The target is the STAS/SEC14 domain-containing protein of Chondromyces crocatus.

Target sequence, whose residues carry no prefix: MGQPASEGIMRHSAPRWASRSPEPSRLVVRGAQKAAIGQHVLWVEPSGLLCLTLRGAVSPDEVEQIIAYDRFVAAQYGHVLTLLDVSEMGDVPVSTRKMVRLATDLPLRGIAVHGASFQARLIIRMVLMAYQLFAEDRDNPLAFFAGEGGARSWLQVRHARVVRAA

Starting antibody Fv, with heavy (H:) and light (L:) chains each numbered sequentially: VH: QVQLQESGPGLVKPSQTLSLTCTVSGGSITDLSYMWSWIRQPPGKGLEWIGVILPNGSTEYSPSLKSRVSISWDTSKNQFSLKLSSVTPADTAVYYCARLRLRDSVIFIDYWGQGTMVTVSS VL: QSALTQPPSVSGTPGQSVTISCAGANNDTGGNNYISWYQQLPGTAPKLMIYKNSERPSGIPDRFSGSKSGNTASLTISGLQAEDEADYYCASLPSPDGPVFGTGTKLTVL

Structure prediction before any mutation:
């Protein structure tokens, strides 16, 4: 009866996905080993921090793969905290921006973006607004920083809040 | 066709707050496809961006003006507004409201208001 | 922030082609260095002529064309007409601090 979940907790109200991707499990087990998704680079730190560097245009298929890692992190840690480097990010077409609908059930608790141009900041804020229209969460998980140091400091504060609430 | 019209006083005294309103017709300011911006042009000079308000009411401002500027909206009147505090004669300019559009992975200004001249003088 | 530099003036006669340059359209900004062009007729607000380097909005005549090569964007006006006399501005959103407008070019039709 109960679902054998990687999270080890048998509750119906937590993560809604049951797919177990070998790639995300292998990545977390091996620590900081980086995965390539097209030209983009993704890894999960031992703390559960999901790190993503975007390079060039971002396709819908690439976002779908990224969201699969978000689902794995959510199942493993109960929340998603992301360090996002967009300094080399290219075009994000409408078809890609619409993929945010696949993430509306995820516990996104902090997304720290660094390296964004003005246009990149506005595009990312517009995508998150579309997410928030369909997600139940009222908290704004998104923050922008000039560099990685500030982004990481902010994520540490968010992590402490999530651990305390658990 | 969308139209934007600025309104507000044309003369403001130094140290006071400049207050302008942009009335939007032919479209909704809460449409998720658009953002709304203020831009100014001092006499005989180029264009300077002031700030933007997004469809959820959140804002971003030019760093040079951020400490003095506020943009807000009244969605029931389909209007958005600019307040610029502690003005000096250097704030004398034509003030434009504008619509920013996100299309084909790019953001650009697709419509401008007529502009309103604001003079800061004693 | 980074300046977009335009020639202060250009001129042409009716029927000729003129090109207005916009230097400083830097490729270092993560692929978000798309250029738009605005026409400002005397005493009026700017009007969008070109976006995404070369795209014309509906209602803009095809004699207005845009291009970008390296760090330079160009607006070309073919079949020049008297009503094209205006100030022209390029603009970009590559800066983390907000939109950047070019220095402006006055086009005179002789």
């Amino acid at each position: 009866m109960g679902q054998p979940a990687s999270e080890g907790i048998m509750r119906h109200s937590a993560p809604r996905w049951a797919s177990r991707s070998p790639e995300p499990s292998r990545l977390v087990v091996r620590g900081a080993q980086k995965a390539a998704i097209g030209q983009h680079v993704l890894w999960v730190e031992p703390s559960g921090l999901l790190c993503l560097t975007l390079r060039g245009a971002v396709s819908p298929d690439e976002v779908e793969q990224i969201i699969a890692y978000d689902r794995f992190v959510a199942a493993q840690y109960g929340h998603v905290l992301t360090l996002l480097d967009v300094s080399e990010m290219g075009d994000v077409p409408v078809s890609t921006r619409k993929m945010v609908r696949l993430a509306t059930d995820l516990p996104l608790r902090g997304i720290a973006v660094h390296g964004a141009s003005f246009q990149a900041r506005l595009i990312i804020r517009m995508v998150l607004m579309a997410y928030q229209l369909f997600a139940e969460d009222r908290d704004n998980p998104l923050a922008f920083f000039a560099g990685e140091g500030g982004a990481r400091s902010w994520l540490q504060v968010r992590h402490a809040r999530v651990v305390r609430a658990a | 066709q969308v139209q934007l019209q600025e309104s507000g006083p044309g003369l403001v005294k130094p140290s006071q707050t400049l207050s302008l309103t942009c009335t939007v017709s032919g479209g909704s300011i809460t449409d998720l496809s658009y953002m709304w911006s203020w831009i100014r042009q001092p006499p005989g000079k180029g264009l300077e961006w002031i700030g933007v308000i997004l469809p959820n009411g959140s804002t971003e401002y030019s760093p040079s003006l951020k400490s003095r500027v506020s943009i807000s909206w009244d969605t029931s009147k389909n209007q958005f507004s600019l307040k610029l505090s502690s003005v000096t004669p250097a704030d004398t300019a034509v003030y434009y409201c504008a619509r920013l559009r996100l299309r084909d992975s790019v953001i650009f200004i697709d419509y401008w208001g007529q502009g309103t001249m604001v003079t800061v003088s004693s | 922030q980074s300046a977009l530099t335009q020639p202060p003036s250009v001129s042409g006669t009716p029927g000729q082609s003129v090109t207005i340059s916009c230097a400083g359209a830097n490729n270092d900004t993560g692929g978000n260095n798309y250029i738009s062009w605005y026409q400002q007729l005397p005493g009026t607000a700017p009007k969008l002529m070109i976006y995404k380097n070369s795209e014309r909005p509906s209602g803009i005549p095809d004699r207005f064309s845009g291009s970008k090569s390296g760090n330079t964007a160009s607006l070309t006006i073919s079949g020049l007409q008297a009503e094209d006399e205006a100030d022209y501005y390029c603009a970009s959103l590559p800066s983390p601090d907000g939109p950047v407008f070019g220095t402006g070019t006055k086009l005179t039709v002789l």

Every structure and binding outcome here comes from computation, and none has been measured.

What happens when H:L102D, H:I107K and L:L93F enter the starting design, our first reference?

Result: Computed binding drops sharply, and no reliable pose emerges. In the reference, H:L102 in CDR-H3 lies against R97 and I123, H:I107 against Q119, L122 and I123, and L:L93 against F118 and Q119. Placing charges on this largely hydrophobic surface is probably costly.

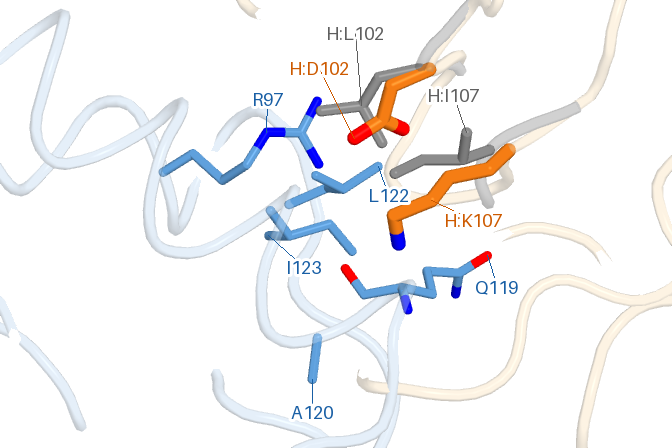
H:I107K and H:L102D laid onto the earlier pose near R97, L122 and I123, with old side chains gray, new ones orange and target residues blue. Only one of the repeated predictions is pictured each time, with dashes for its possible hydrogen bonds; only those that persist from model to model count as bonds in the text.

How does the reference respond to H:S58W, L:P96W and L:P99W?

Result: It is predicted to bind far worse, with no dependable placement. H:S58 had hydrogen-bonded to R125, while in CDR-L3 the L:P96 backbone bonded to R121 and L:P99 rested on F118. Tryptophans may crowd these sites or reshape the loop.

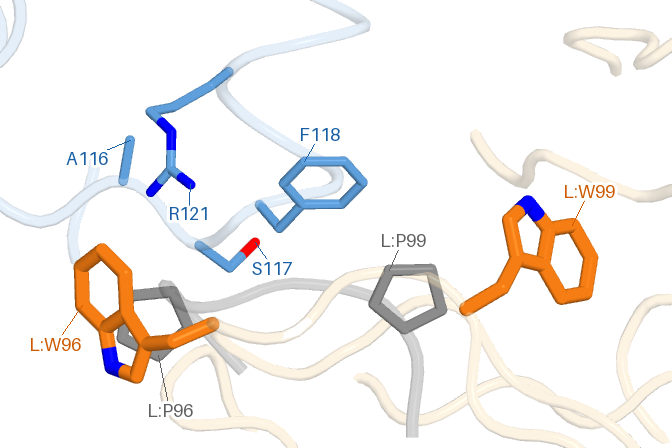
L:P96W and L:P99W beside F118 and R121.

What about H:E60Y, H:L102I and L:N32V?

Result: Predicted affinity is much lower, and the pose is uncertain. H:E60 in CDR-H2 formed salt bridges with R121 and R125, which neutral tyrosine cannot do. That is a plausible cause, although the trial also reshapes the contact with R97 and I123 and replaces an asparagine grazing M89.

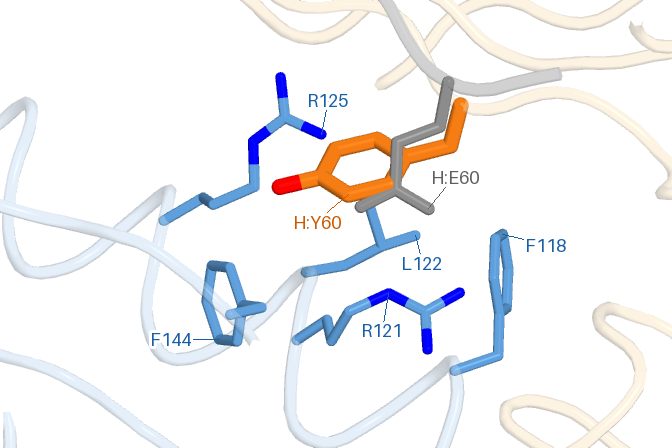
H:E60Y laid onto the earlier pose near R121 and R125.

Where do H:M35L, L:N32Y and L:L93F take us?

Result: Computed binding goes down. H:L35 still meets L122 and M126, L:F93 still meets F118 and Q119, and L:Y32 settles on M89 and G90, which asparagine only brushed. These contacts do not explain the decline.

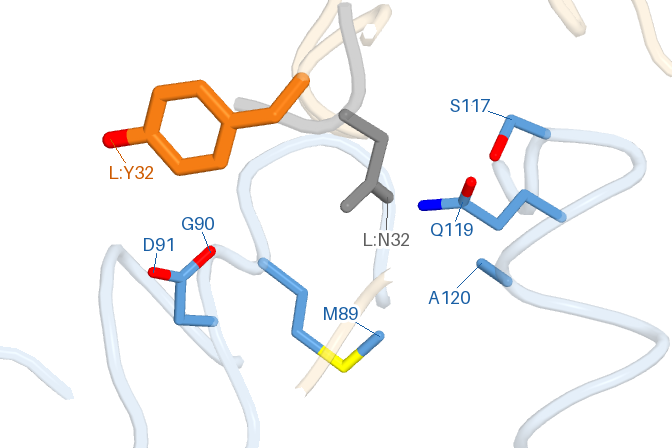
L:N32Y beside M89 and G90.

What follows from H:L102Y, L:G31R and L:G98V?

Result: Predicted affinity is higher, and this becomes the reference. H:Y102 keeps R97 and I123, reaches V94, M126 and V127, and hydrogen-bonds to the V92 backbone. A ring with a polar tip seems to suit this nonpolar patch edged by backbone. L:R31 and L:V98 make only glancing contacts, but their share of the gain cannot be separated.

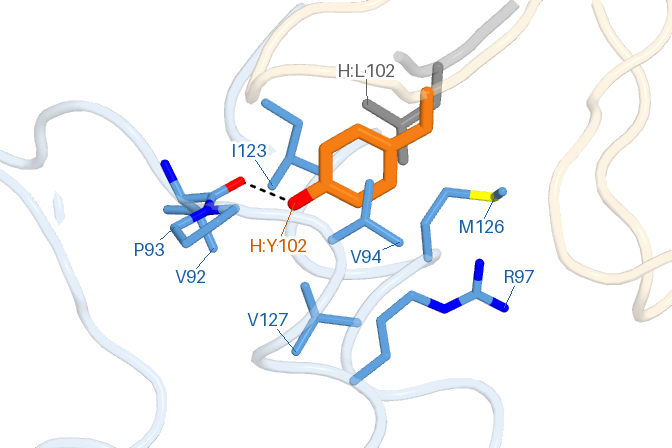
H:L102Y among V92, V94, R97, I123, M126 and V127.

What do H:R103L, L:P94N and L:P96I do?

Result: They are predicted to boost binding and are carried forward. L:N94 hydrogen-bonds to S117, using an amide that proline lacks. L:I96 retains a backbone bond with F118 and adds one to R121. H:L103 has no lasting contact, but neighbouring H:D104 gains a backbone bond with V94. Better-seated loops may explain the rise.

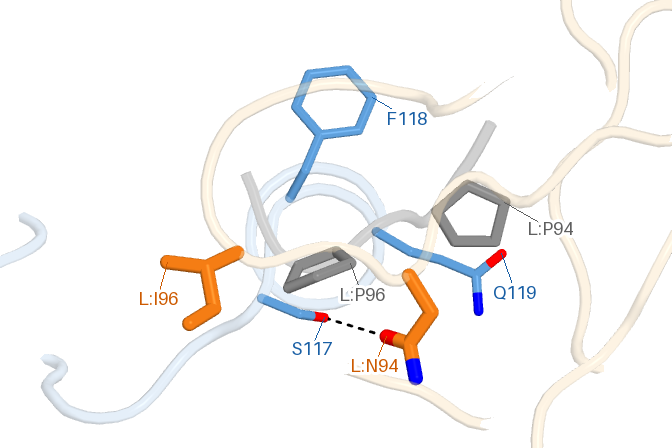
L:P96I and L:P94N beside S117, F118 and Q119.

How do H:L32F, H:P55R and H:N56V fare?

Result: Computed binding falls steeply, leaving no trustworthy pose. H:L32 had touched L133, H:P55 lay on M126 and M129, and H:N56 hydrogen-bonded to Q132. Valine cannot make that side-chain bond, and a long, charged arginine may fit poorly against the methionines.

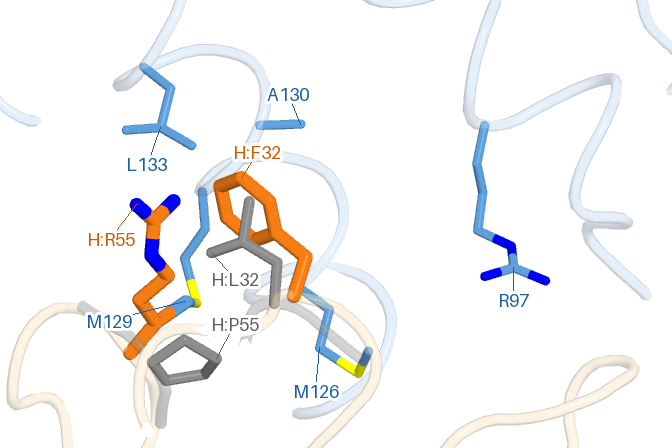
H:L32F and H:P55R near M126, M129 and L133.

Suppose we make H:S33G, H:I107M and L:Y34H?

Result: The variant is predicted to bind much worse. H:M107 keeps L122 but loses I123 and the backbone bond to Q119. L:H34 gives up the tyrosine's packing and hydrogen bond with D91, perhaps because it is shorter. H:G33 remains marginal, while the nearby H:L32 backbone loses its bond to R97.

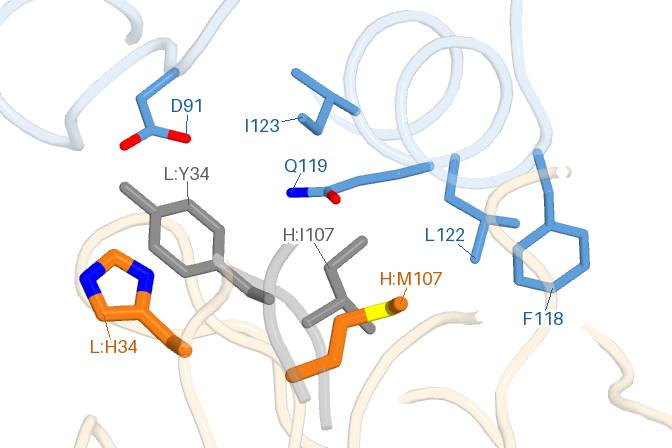
H:I107M and L:Y34H with D91, Q119, L122 and I123.

What comes of H:Y102D, H:S105H and L:V98F?

Result: Predicted affinity is far lower, and the antibody docks differently. H:D102 leaves the patch around I123 to pair with R161, H:H105 moves from D91 to R109, P141 and R158, and L:F98 meets V157. As in the first trial, aspartate at H:102 accompanies loss of the original pose, suggesting that the patch rejects it.

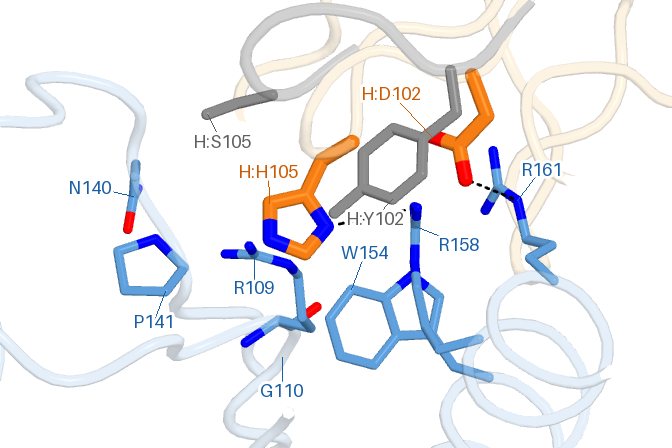
H:Y102D and H:S105H near R109, P141, R158 and R161, with the old binder laid onto the new pose.

And if the changes are H:S58K, H:Y102L and L:V98G?

Result: Computed binding goes up, giving a new reference. Two changes restore starting residues. H:L102 covers only R97 and I123, so the tyrosine's wider reach is evidently dispensable. H:K58 sits loosely near R125 and E136, and L:G98 skims F118. Elsewhere, H:V52 gains packing on F118, H:E60 on R125 and H:D104 on P93. Those shifts may contribute, but no single change can be credited.

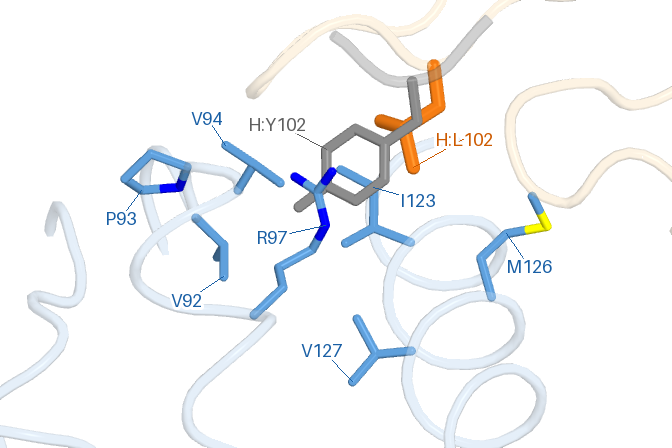
H:Y102L among V94, R97, I123 and M126.

What is the effect of H:L32R, L:R31T and L:G98A?

Result: They are predicted to diminish binding greatly, and no convincing complex forms. H:L32 had rested on M129 and A130, an awkward setting for a charge. Threonine may be too short to replace L:R31 against M89. L:G98 scarcely met F118, so its contacts say little.

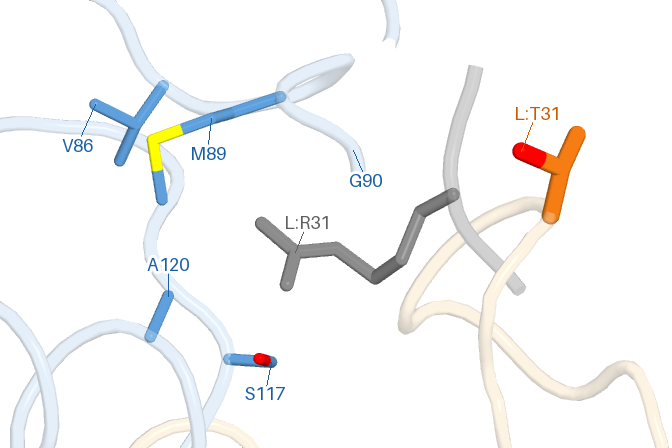
L:R31T laid onto the earlier pose near M89 and G90.

How does the trial of H:S105A, L:S95R and L:G98D turn out?

Result: Computed binding is far weaker, with the pose unresolved. H:S105 had lain against D91 and hydrogen-bonded to the V92 backbone, and alanine lacks its hydroxyl. L:S95 had paired backbones with F118, and new charges in that loop could disturb the pairing.

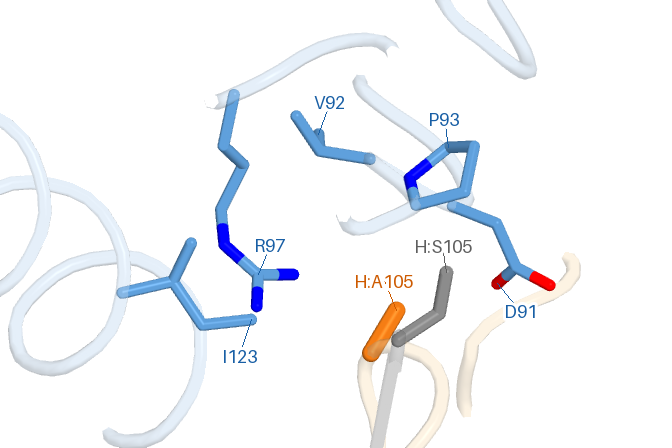
H:S105A laid onto the earlier pose beside D91 and V92.

What should we expect of H:M35L, H:N56D and L:R31G?

Result: Predicted affinity falls a long way. H:L35 and H:D56 keep their partners, L122 and M126 for one and M129 for the other. Glycine at L:31 loses M89, and elsewhere H:V52 leaves F118 and H:I107 loses its bond to Q119. The damage appears spread across the interface.

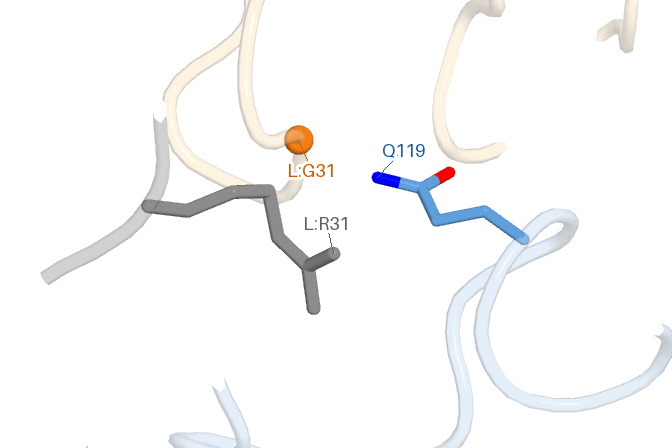
L:R31G near Q119, with the old binder laid onto the new pose.

Where do H:L54I, L:Y34R and L:G98D lead?

Result: The design is predicted to bind far worse and finds no credible pose. H:L54 had nestled among L122, R125 and M126, where isoleucine's earlier branching may fit badly. Arginine could in principle pair with D91, yet this variant gives no sign that it can replace L:Y34.

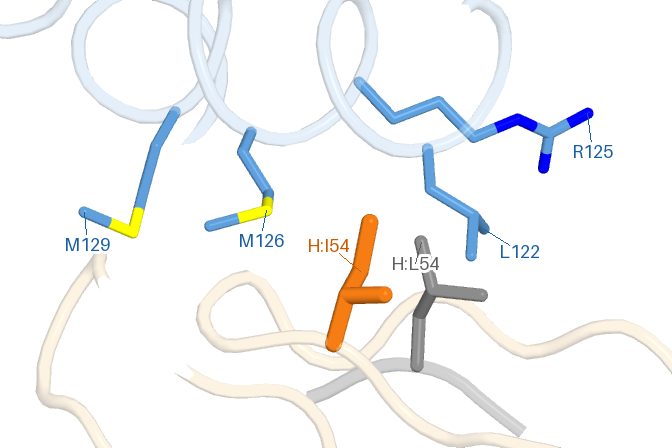
H:L54I beside L122, R125, M126 and M129.

What happens with H:L32D, H:D104Q and L:R31V?

Result: Computed binding goes down. H:D32 loses the packing on M129 and A130, as one might expect of a charge. H:Q104 keeps the backbone bond to R97 but loses P93 and the bond to V94. L:V31 trades M89 for E88, and adjacent L:G30 loses its backbone bond with G90.

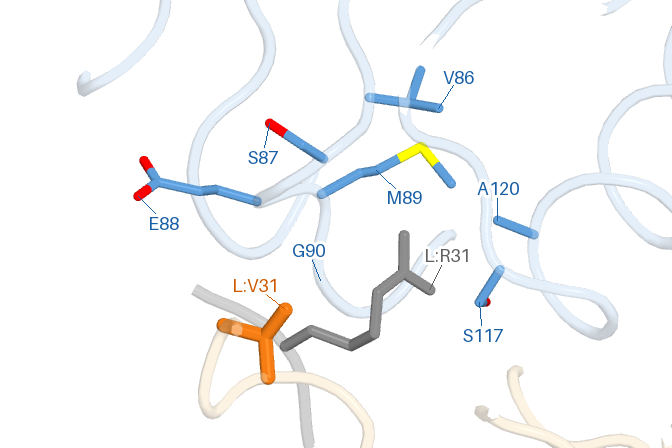
L:R31V beside E88, M89 and G90.

How do L:Y34F, L:N94L and L:S95L compare with the reference?

Result: Predicted affinity is much lower. L:F34 still lies on D91 but has no hydroxyl to bond with it. L:L94 packs against Q119, and L:L95 preserves the backbone bond with F118. CDR-L1 also loses its hold on E88 and G90. The missing hydroxyl is a reasonable suspect, though it is not tested alone.

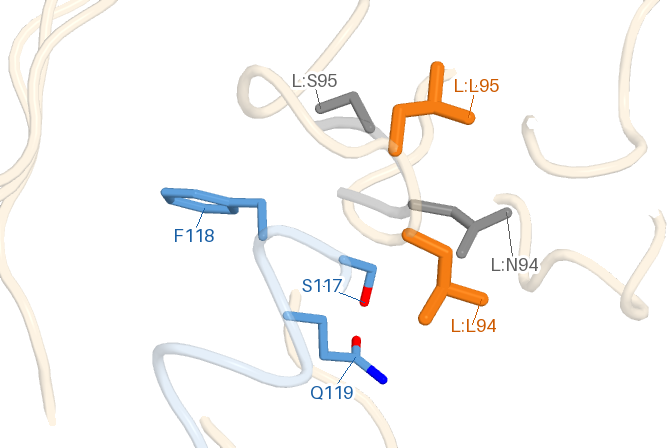
L:S95L and L:N94L beside S117, F118 and Q119.

The best design is the reference from the tenth trial, which keeps H:S58K, H:R103L, L:G31R, L:P94N and L:P96I. Its interface is modelled with confidence, and it is predicted to bind far better than the start.

Its sequence: VH: QVQLQESGPGLVKPSQTLSLTCTVSGGSITDLSYMWSWIRQPPGKGLEWIGVILPNGKTEYSPSLKSRVSISWDTSKNQFSLKLSSVTPADTAVYYCARLRLLDSVIFIDYWGQGTMVTVSS VL: QSALTQPPSVSGTPGQSVTISCAGANNDTGRNNYISWYQQLPGTAPKLMIYKNSERPSGIPDRFSGSKSGNTASLTISGLQAEDEADYYCASLNSIDGPVFGTGTKLTVL

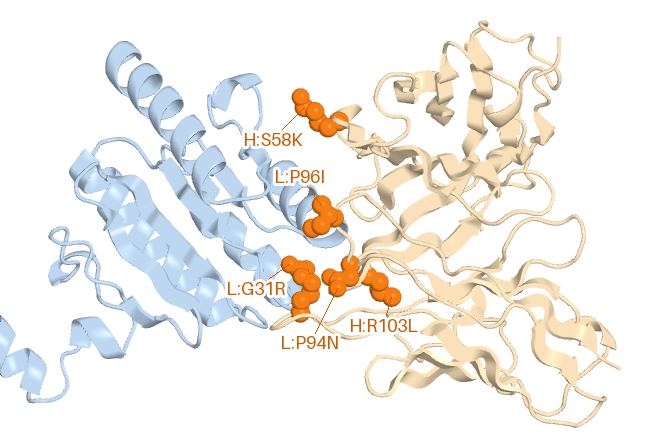
The whole final complex, with the target pale blue, the binder pale orange and side chains that differ from the start as orange spheres.

So what does this target want? The predictions favor hydrophobic cover for the helical face running from F118 to A130. H:W49, H:V52, L:L93 and L:P99 surround F118, while H:L32, H:M35, H:L54, H:P55 and H:I107 spread over L122, I123, M126, M129 and A130. Leucine or tyrosine serves at H:102.

Around that core, they favor well-placed polar groups: acidic H:E60 for R121 and R125, the L:Y34 hydroxyl for D91, and short H:D104 and H:S105 for the backbone from V92 to V94. They also favor long L:R31 against M89, and loops that keep their backbone bonds to G90, F118, Q119 and R121.

The predictions argue against charges at H:32, H:102 and H:107, replacing L:Y34, and loading CDR-L3 with large aromatic rings. Even H:M35L and L:L93F appear only in variants with lower computed binding. Because every trial combines changes, each of these preferences remains an inference.